# Designing a minibinder for a Yersinia EAL domain-containing protein

Target sequence: MDSRLNIAVDCAFICEPVYQHNGKLLAVELLSRFTTTSFKSPIYTERFLHQLNAQTKAKLLHAQLCEVKNQQKWFIEHQIILSINIDFDMTNAVLNDDDVISLLDSMPFIRLEIMESFPNLGDGAENALLSKLAKRYSLWLDDFGSGNAHLAAASSGFFECVKIDKHFYWQWAGSVTFDNLVTRLREYCQNVVVEGVETHLQYCQLADIGVDAMQGYLFSSCPLEEVSHLPMQYGHFNIR

Starting binder, 79 residues: SITLEPVLEVDPDGRTRLVLTVRDAANIRALIRFLARLFRDDDDFRRFMREVFRRYGNEEQVEEWEEELEEVLRERRRR

This is the structural model for those sequences.
Amino acid sequence: MDSRLNIAVDCAFICEPVYQHNGKLLAVELLSRFTTTSFKSPIYTERFLHQLNAQTKAKLLHAQLCEVKNQQKWFIEHQIILSINIDFDMTNAVLNDDDVISLLDSMPFIRLEIMESFPNLGDGAENALLSKLAKRYSLWLDDFGSGNAHLAAASSGFFECVKIDKHFYWQWAGSVTFDNLVTRLREYCQNVVVEGVETHLQYCQLADIGVDAMQGYLFSSCPLEEVSHLPMQYGHFNIR
Amino acid sequence: SITLEPVLEVDPDGRTRLVLTVRDAANIRALIRFLARLFRDDDDFRRFMREVFRRYGNEEQVEEWEEELEEVLRERRRR
């Protein structure tokens, strides 16, 4: 069948909050959610994004930045970071697309979040593409411990923040190995974030070992257009 | 062997949409298999594909395509 099928899905932008160990809101991670139009059925975001070409990913990034700009006063006023996920296909846009560059430059609270799967992370400080990105932008390293990222990447000096993958956290939580990793990562970057925090007990245990901030299902996400409704303090609703 | 041409649109109510134009689909079964990977829930996928079938097919084609859909879903459960 040689046919053009027009298959539409809705795209919404969601903020997932990152709370510091003292309960203060540090950041939100900007995520895309894809749903079917008629029944709002969820689509696997990662699998869907993988099908997009670099040109379409650049358009999605531009749309994200425009929507973030509509909320920029809140981020600036409260000094809240917004991280946006950048894969290899998007690097040309953030380095060479004047419209994307202009938007990013106008919003200094944005961080580019680089996934552990980004090519050649094992080259550490020798990674020329990451060096270019780091000279222009503040970078966060995502998914540390998921397979490809190593201390070489984290120790490159390119990353302001390292986020530890939830599966790695769940596997190694409470071990000397995990505690030593947190200590080492804090030598290389300003913030260590742990993903996959689902209970208050986990939050407290991570704070006790020196983790700077946490992200996970324990904290409610919101649509980007409602980001100003996020609690500025974790525990405000649970404290006696 | 399926080529996807995604396009970003802003719909009349101001929402950002991603429109996926599928070209060079070898056959309906290959398209169904490809799209099935994007959905976690088989009932969600079934609803989505039935809407696509209704939009692009006549009554005979829709019946045939629904049979192909159920065959693909059966294969998926065996894995």
């Amino acid at each position: 069948m040689d046919s053009r099928l027009n298959i539409a899905v809705d795209c919404a932008f969601i903020c997932e909050p990152v709370y510091q160990h003292n309960g203060k809101l540090l950041a939100v991670e900007l995520l895309s959610r894809f749903t079917t139009t008629s029944f709002k059925s969820p689509i696997y975001t990662e699998r869907f994004l993988h099908q997009l070409n670099a040109q379409t990913k650049a358009k999605l990034l531009h749309a994200q930045l425009c929507e973030v700009k509509n909320q920029q006063k809140w981020f600036i006023e409260h000094q809240i970071i917004l991280s946006i996920n950048i894969d290899f296909d998007m690097t040309n846009a953030v380095l060479n697309d004047d419209d994307v560059i202009s938007l990013l430059d106008s919003m200094p609270f944005i961080r580019l979040e680089i996934m552990e799967s980004f090519p050649n992370l094992g080259d550490g400080a020798e990674n020329a593409l990451l060096s270019k990105l780091a000279k222009r932008y503040s970078l966060w390293l995502d998914d540390f411990g998921s397979g490809n990222a190593h201390l070489a990447a984290a120790s490159s000096g390119f990353f302001e923040c390292v986020k530890i993958d939830k599966h790695f956290y769940w596997q190694w939580a409470g071990s000397v190995t995990f505690d030593n990793l947190v200590t080492r990562l804090r030598e290389y970057c300003q913030n260590v974030v742990v993903e996959g925090v689902e209970t208050h007990l986990q939050y407290c245990q991570l704070a006790d070992i020196g983790v700077d901030a946490m992200q996970g299902y324990l904290f409610s996400s919101c649509p980007l257009e409602e980001v100003s409704h996020l609690p500025m303090q974790y525990g405000h609703f649970n404290i006696r | 062997s399926i080529t996807l041409e995604p396009v970003l649109e802003v719909d009349p109510d101001g929402r950002t949409r991603l429109v996926l134009t599928v070209r060079d689909a070898a056959n309906i079964r290959a398209l169904i298999r490809f799209l099935a990977r994007l959905f976690r829930d088989d009932d969600d996928f079934r609803r989505f594909m039935r809407e696509v079938f209704r939009r692009y097919g006549n009554e005979e084609q829709v019946e045939e395509w629904e049979e192909e859909l159920e065959e693909v879903l059966r294969e998926r459960r065996r894995r």

The binder's second strand pairs with the target strand running from L5 to C11. Its first strand lies against the target helix bearing L52, T56 and K59, while its helices and their connecting loop meet target I7 and the stretch from T36 to Q51.

All structures and binding outcomes here come from computation, not measurement. Each design applies swaps to the template, the best binder so far, and is compared with it.

## Design 1: V22W

What does V22W do in the second strand?

Result: Predicted binding is reduced. Tryptophan keeps valine's backbone hydrogen bond with target L5 and adds side-chain contact there, but binder E51 loses its hydrogen bond to target S38. The large ring may fit this strand end poorly.

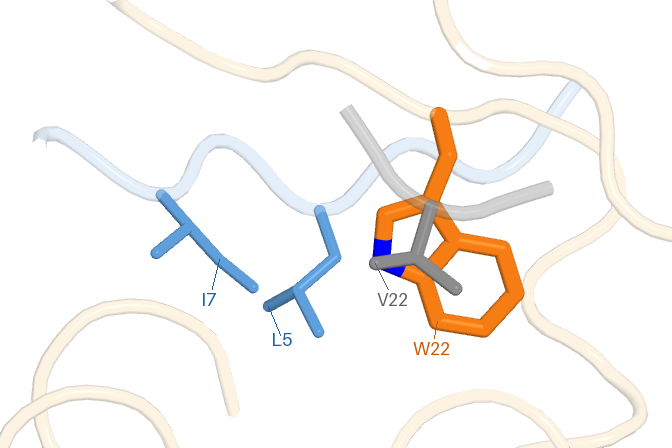
V22W beside target L5 and I7, with the old side chain gray, the new one orange and target residues blue. The close-ups each come from a single predicted structure, whose polar contacts are dashed; only those that persist from model to model count as bonds in the text.

## Design 2: R23K and D44T

How do R23K, after the second strand, and D44T, in the second helix, fare together?

Result: The pair ranks lower. Lysine leaves a positive charge near target R4, and threonine touches target S41 as aspartate did. These similar contacts do not explain the drop.

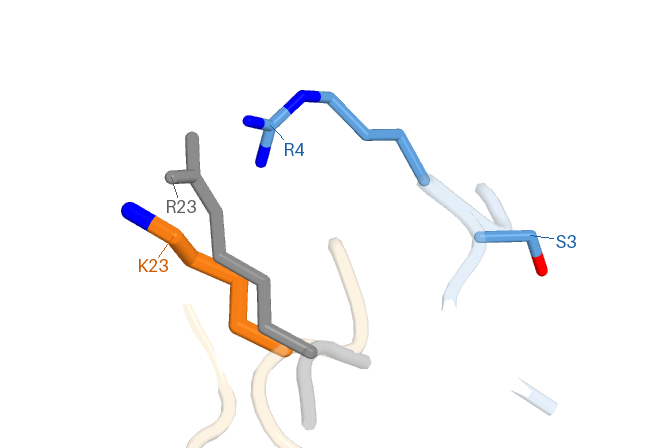
R23K near target S3 and R4.

## Design 3: L18K and R47N

What follows from L18K in the second strand with R47N in the second helix?

Result: This is expected to be a weaker binder, and its placement on the target is uncertain. Binder L18 lay among target F34, F48 and L52, and binder R47 against target F39. A charge in that hydrophobic patch could be costly, but the swaps cannot be judged separately.

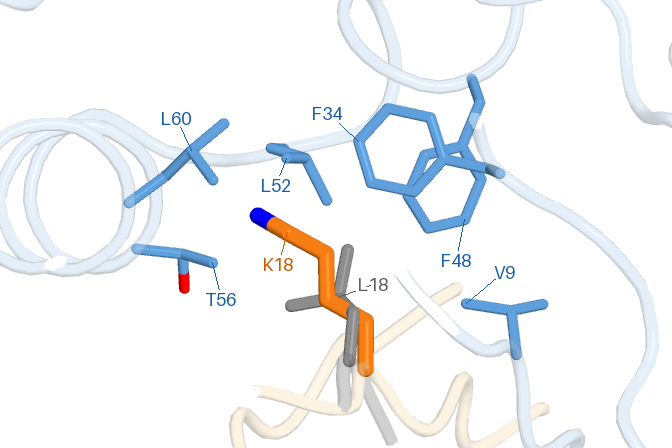
L18K with target V9, F34, F48, L52, T56 and L60.

## Design 4: L18I

What about L18I alone?

Result: Predicted binding is improved, and L18I enters the template. Isoleucine keeps the backbone bond with target V9 and contact with target F48 and L52, though it leaves target F34. Elsewhere, binder L38 gains contact with target I43, and binder F39 with target S41. Branching next to the backbone favors strands, which may explain the benefit.

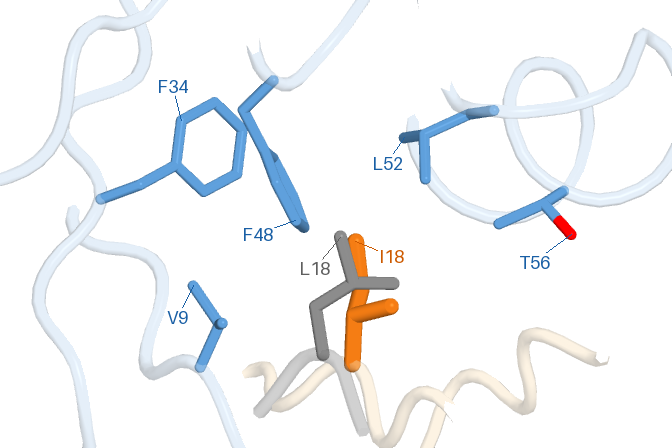
L18I with target V9, F34, F48, L52 and T56.

## Design 5: I18M

How does methionine compare at this position?

Result: I18M ranks lower. It keeps isoleucine's partners and also reaches target T56, but the contacts just gained at target I43 and S41 disappear. A flexible, unbranched chain may support the strand less well.

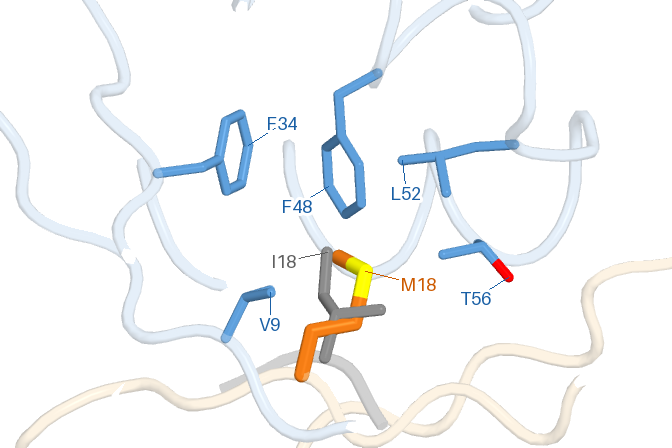
I18M with target V9, F34, F48, L52 and T56.

## Design 6: F48N

What is the effect of F48N in the binder's second helix?

Result: The predicted effect is negative. The phenylalanine rested against target I7 and T36, whereas asparagine touches target F39 instead. A small polar amide probably cannot replace the ring's hydrophobic cover over I7.

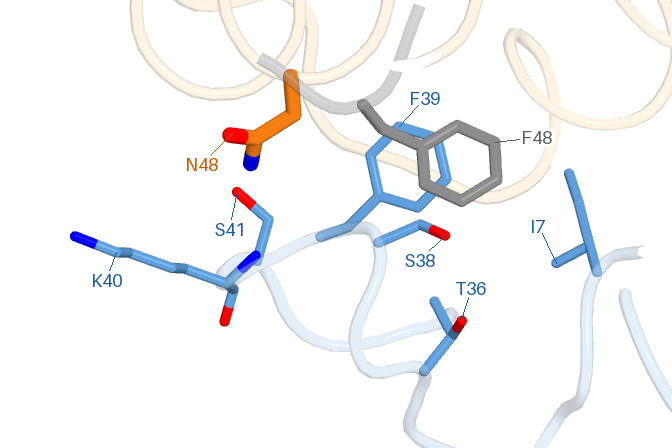
F48N among target I7, T36 and S38 to S41.

## Design 7: F39W

What does F39W do in the loop between the binder's helices?

Result: It is expected to give a weaker binder. Tryptophan retains contact with target T36 and I43 and now hydrogen-bonds to target S41, but neighboring binder L38 loses target I43. The extra bulk may unsettle the loop.

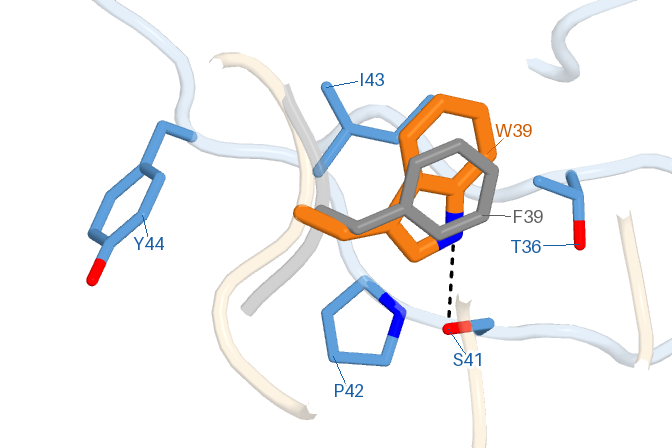
F39W beside target T36 and S41 to Y44.

## Design 8: R17L and R23D

How does the binder respond to R17L in the second strand and R23D just beyond it?

Result: Predicted binding is reduced. Leucine touches target D10 but gives up arginine's salt bridge to it and its contact with target A8. D23 removes the like charge near target R4 and makes a backbone hydrogen bond to target S3. The lost salt bridge may outweigh that relief, though neither swap is tested alone.

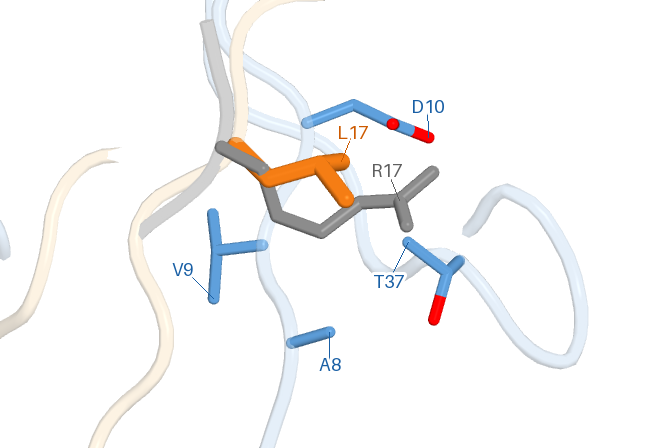
R17L near target A8, V9, D10 and T37.

## Design 9: L8Q

What happens with L8Q in the first strand?

Result: The design ranks lower. Leucine lay against target K59 and L60; glutamine hydrogen-bonds to both backbones but nestles only against K59. Those bonds apparently do not repay the lost nonpolar contact.

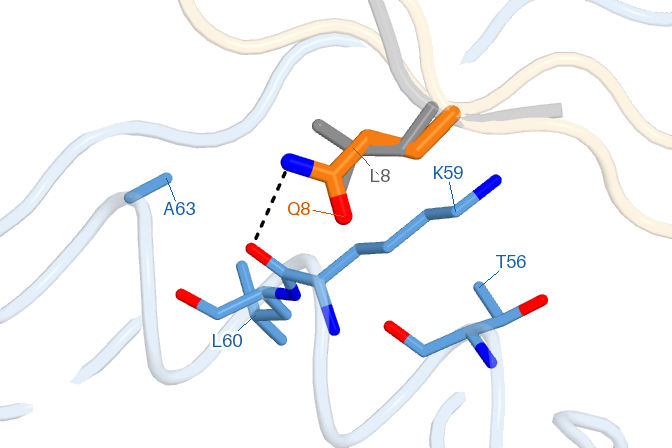
L8Q facing target T56, K59, L60 and A63.

## Design 10: L31Q

And L31Q, in the first helix?

Result: The predicted effect is negative. Glutamine meets target L5 more fully than leucine, which only grazed it, yet contacts with target N6, S41 and I43 vanish elsewhere. A polar group may be a poor neighbor for the greasy L5.

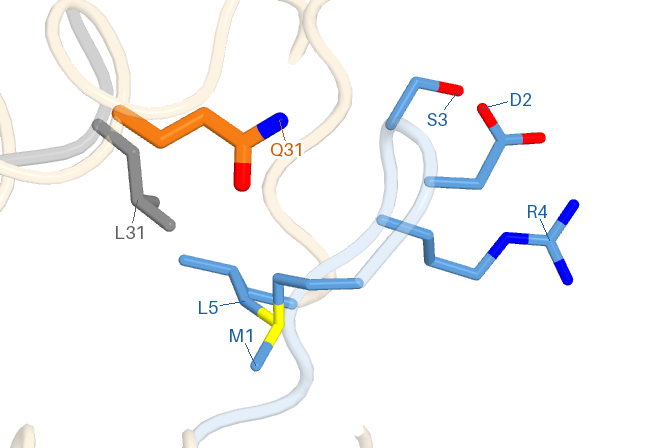
L31Q near target M1 to L5.

## Design 11: L38V and R40H

What comes of L38V and R40H, where the first helix runs into a loop?

Result: Predicted binding is sharply reduced. Valine retains leucine's partners, target I43, Y44, R47 and F48. Histidine hydrogen-bonds to target Y44 but loses arginine's contact with target P42 and I43, and binder F39 also leaves I43. The loop may grip less snugly, though either swap could be responsible.

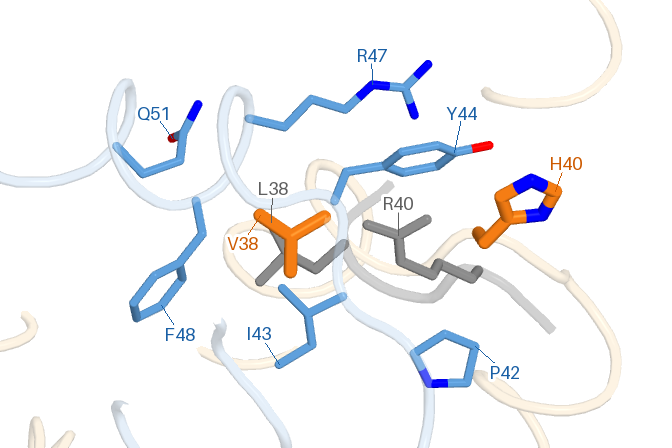
L38V and R40H with target P42, I43, Y44, R47, F48 and Q51.

## Design 12: L20W

How does L20W fare in the middle of the second strand?

Result: It ranks lower. Like leucine, tryptophan forms a backbone bond with target I7 and touches target F48. However, binder contacts with target F39, S41 and I43 are lost, suggesting that accommodating the ring shifts other parts of the interface.

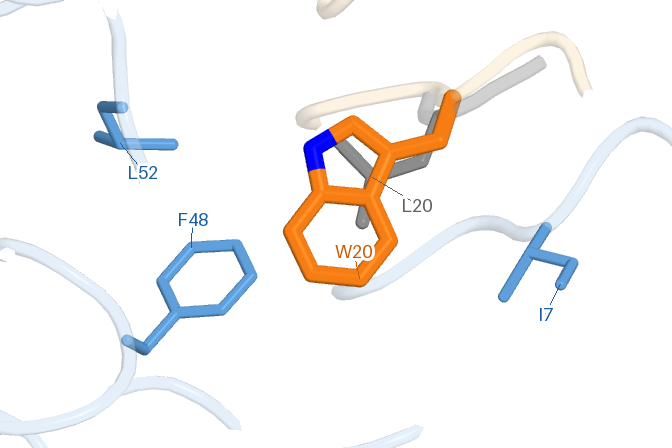
L20W with target I7, F48 and L52.

## Design 13: L20Y and R47K

What about L20Y, joined by R47K in the second helix?

Result: This is expected to be a much weaker binder. Tyrosine still meets target I7 and F48, and lysine still meets target F39, but binder R17 loses target A8 and its salt bridge to target D10. A poorly fitting ring would agree with L20W, although R47K may contribute.

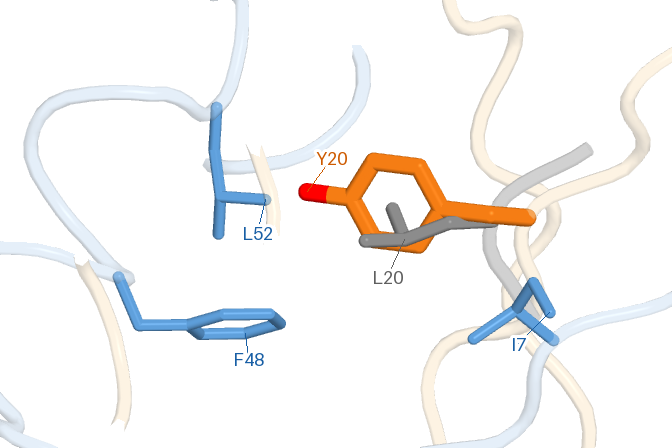
L20Y with target I7, F48 and L52.

## Design 14: V7A

What does V7A do in the first strand?

Result: The predicted effect is positive, so the template now carries V7A with L18I. Valine had no consistent target contact, and alanine only brushes target T56. Elsewhere, binder P6 gains target N53, binder V52 gains target L5, and binder Y56 bonds to the target R4 backbone, while some other contacts lapse. The benefit is probably indirect, perhaps from the binder settling differently.

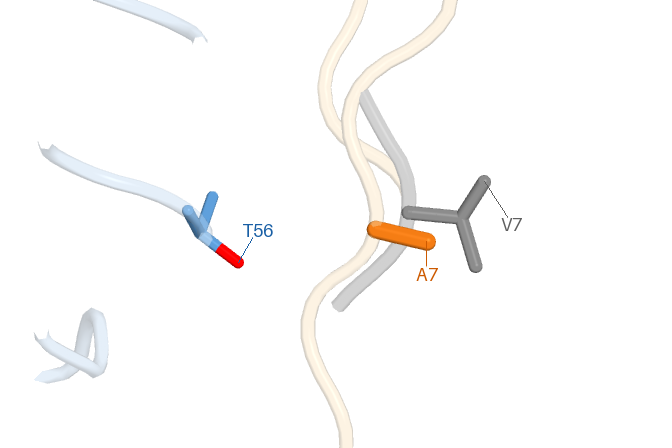
V7A near target T56.

## Design 15: P6T and A26G

How do P6T in the first strand and A26G in the loop before the first helix combine?

Result: The pair ranks higher, and both join the template. Threonine keeps proline's contact with target L52 and T56 and its backbone bond to T56, leaves target N53, and adds a side-chain hydrogen bond to T56. Glycine, like alanine, just skims target S3. The threonine hydroxyl is a plausible contributor, but added loop flexibility could also matter.

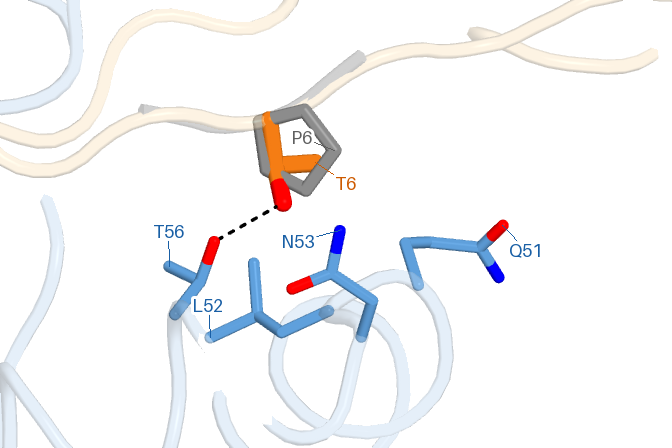
P6T with target Q51, L52, N53 and T56.

## Design 16: L20H

What does histidine do at binder position 20?

Result: With L20H, predicted binding is greatly reduced. Histidine keeps leucine's links to target I7 and F48 and adds a hydrogen bond to target Q51. Meanwhile binder T6 loses target L52, I18 loses target T56, and A25 loses its backbone bond with target S3. Every ring tried here accompanies a drop, suggesting that leucine's nonpolar, aliphatic shape fits better.

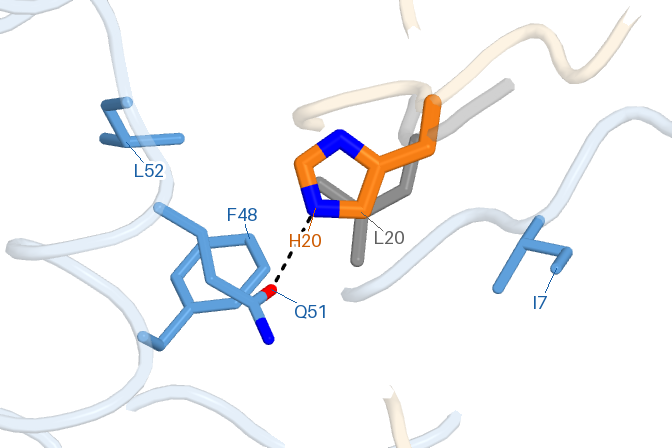
L20H with target I7, F48, Q51 and L52.

## Design 17: T16Q

What is the effect of T16Q, early in the second strand?

Result: The design ranks lower. The backbone bond with target C11 survives, but the side chain moves from C11 to target A63, and binder L8 loses target L60. Threonine, branched like isoleucine, probably suits the strand better.

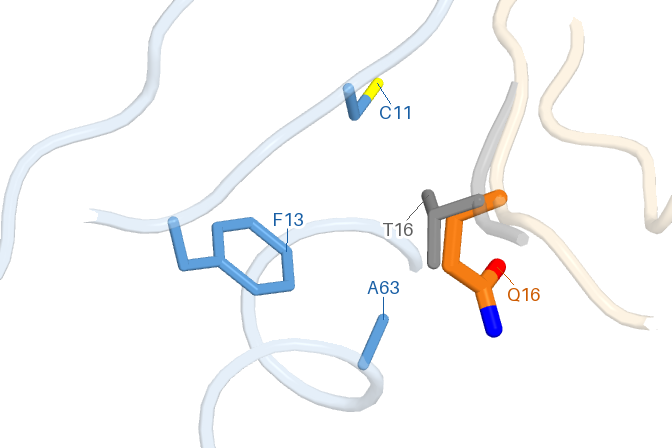
T16Q near target C11, F13 and A63.

## The best design

The best design carries P6T, V7A, L18I and A26G. It ranks far higher than the start, and its interface is predicted with confidence.

Final sequence: SITLETALEVDPDGRTRIVLTVRDAGNIRALIRFLARLFRDDDDFRRFMREVFRRYGNEEQVEEWEEELEEVLRERRRR

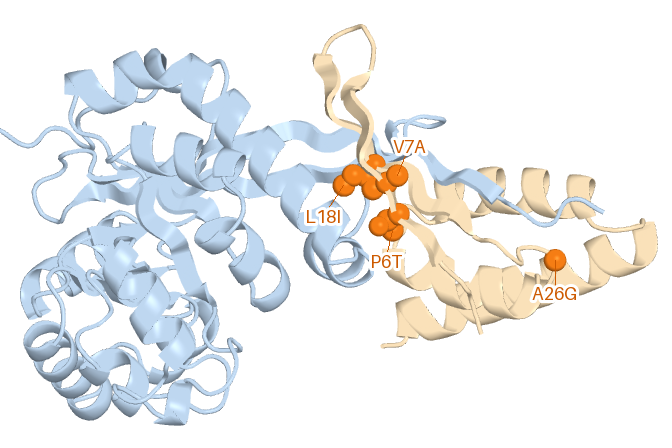
The final complex, with the target pale blue, the binder pale orange and side chains that differ from the start as orange spheres.

## What this target wants

The predictions favor a binder strand whose positions 16, 18, 20 and 22 pair with target C11, V9, I7 and L5. Compact side chains suit it: threonine at 16, isoleucine at 18, leucine at 20 and valine at 22. I18 and L20 cover the hydrophobic patch around target F48, while binder R17 supplies a salt bridge to target D10.

Around that strand, the models prefer leucine at binder positions 8 and 31, and phenylalanine at 39 and 48, the latter covering target I7. Binder L38 and R40, which hold the target segment around Y44, are best retained, though they are tested only together. Near target T56, alanine is favored at binder position 7, as is threonine at 6 when accompanied by glycine at 26.

The predictions argue against rings at binder positions 20 and 22, extra bulk at 39, and polar replacements for hydrophobic interface residues. An added hydrogen bond is not enough by itself: L8Q, F39W and L20H each make new ones, yet all rank lower.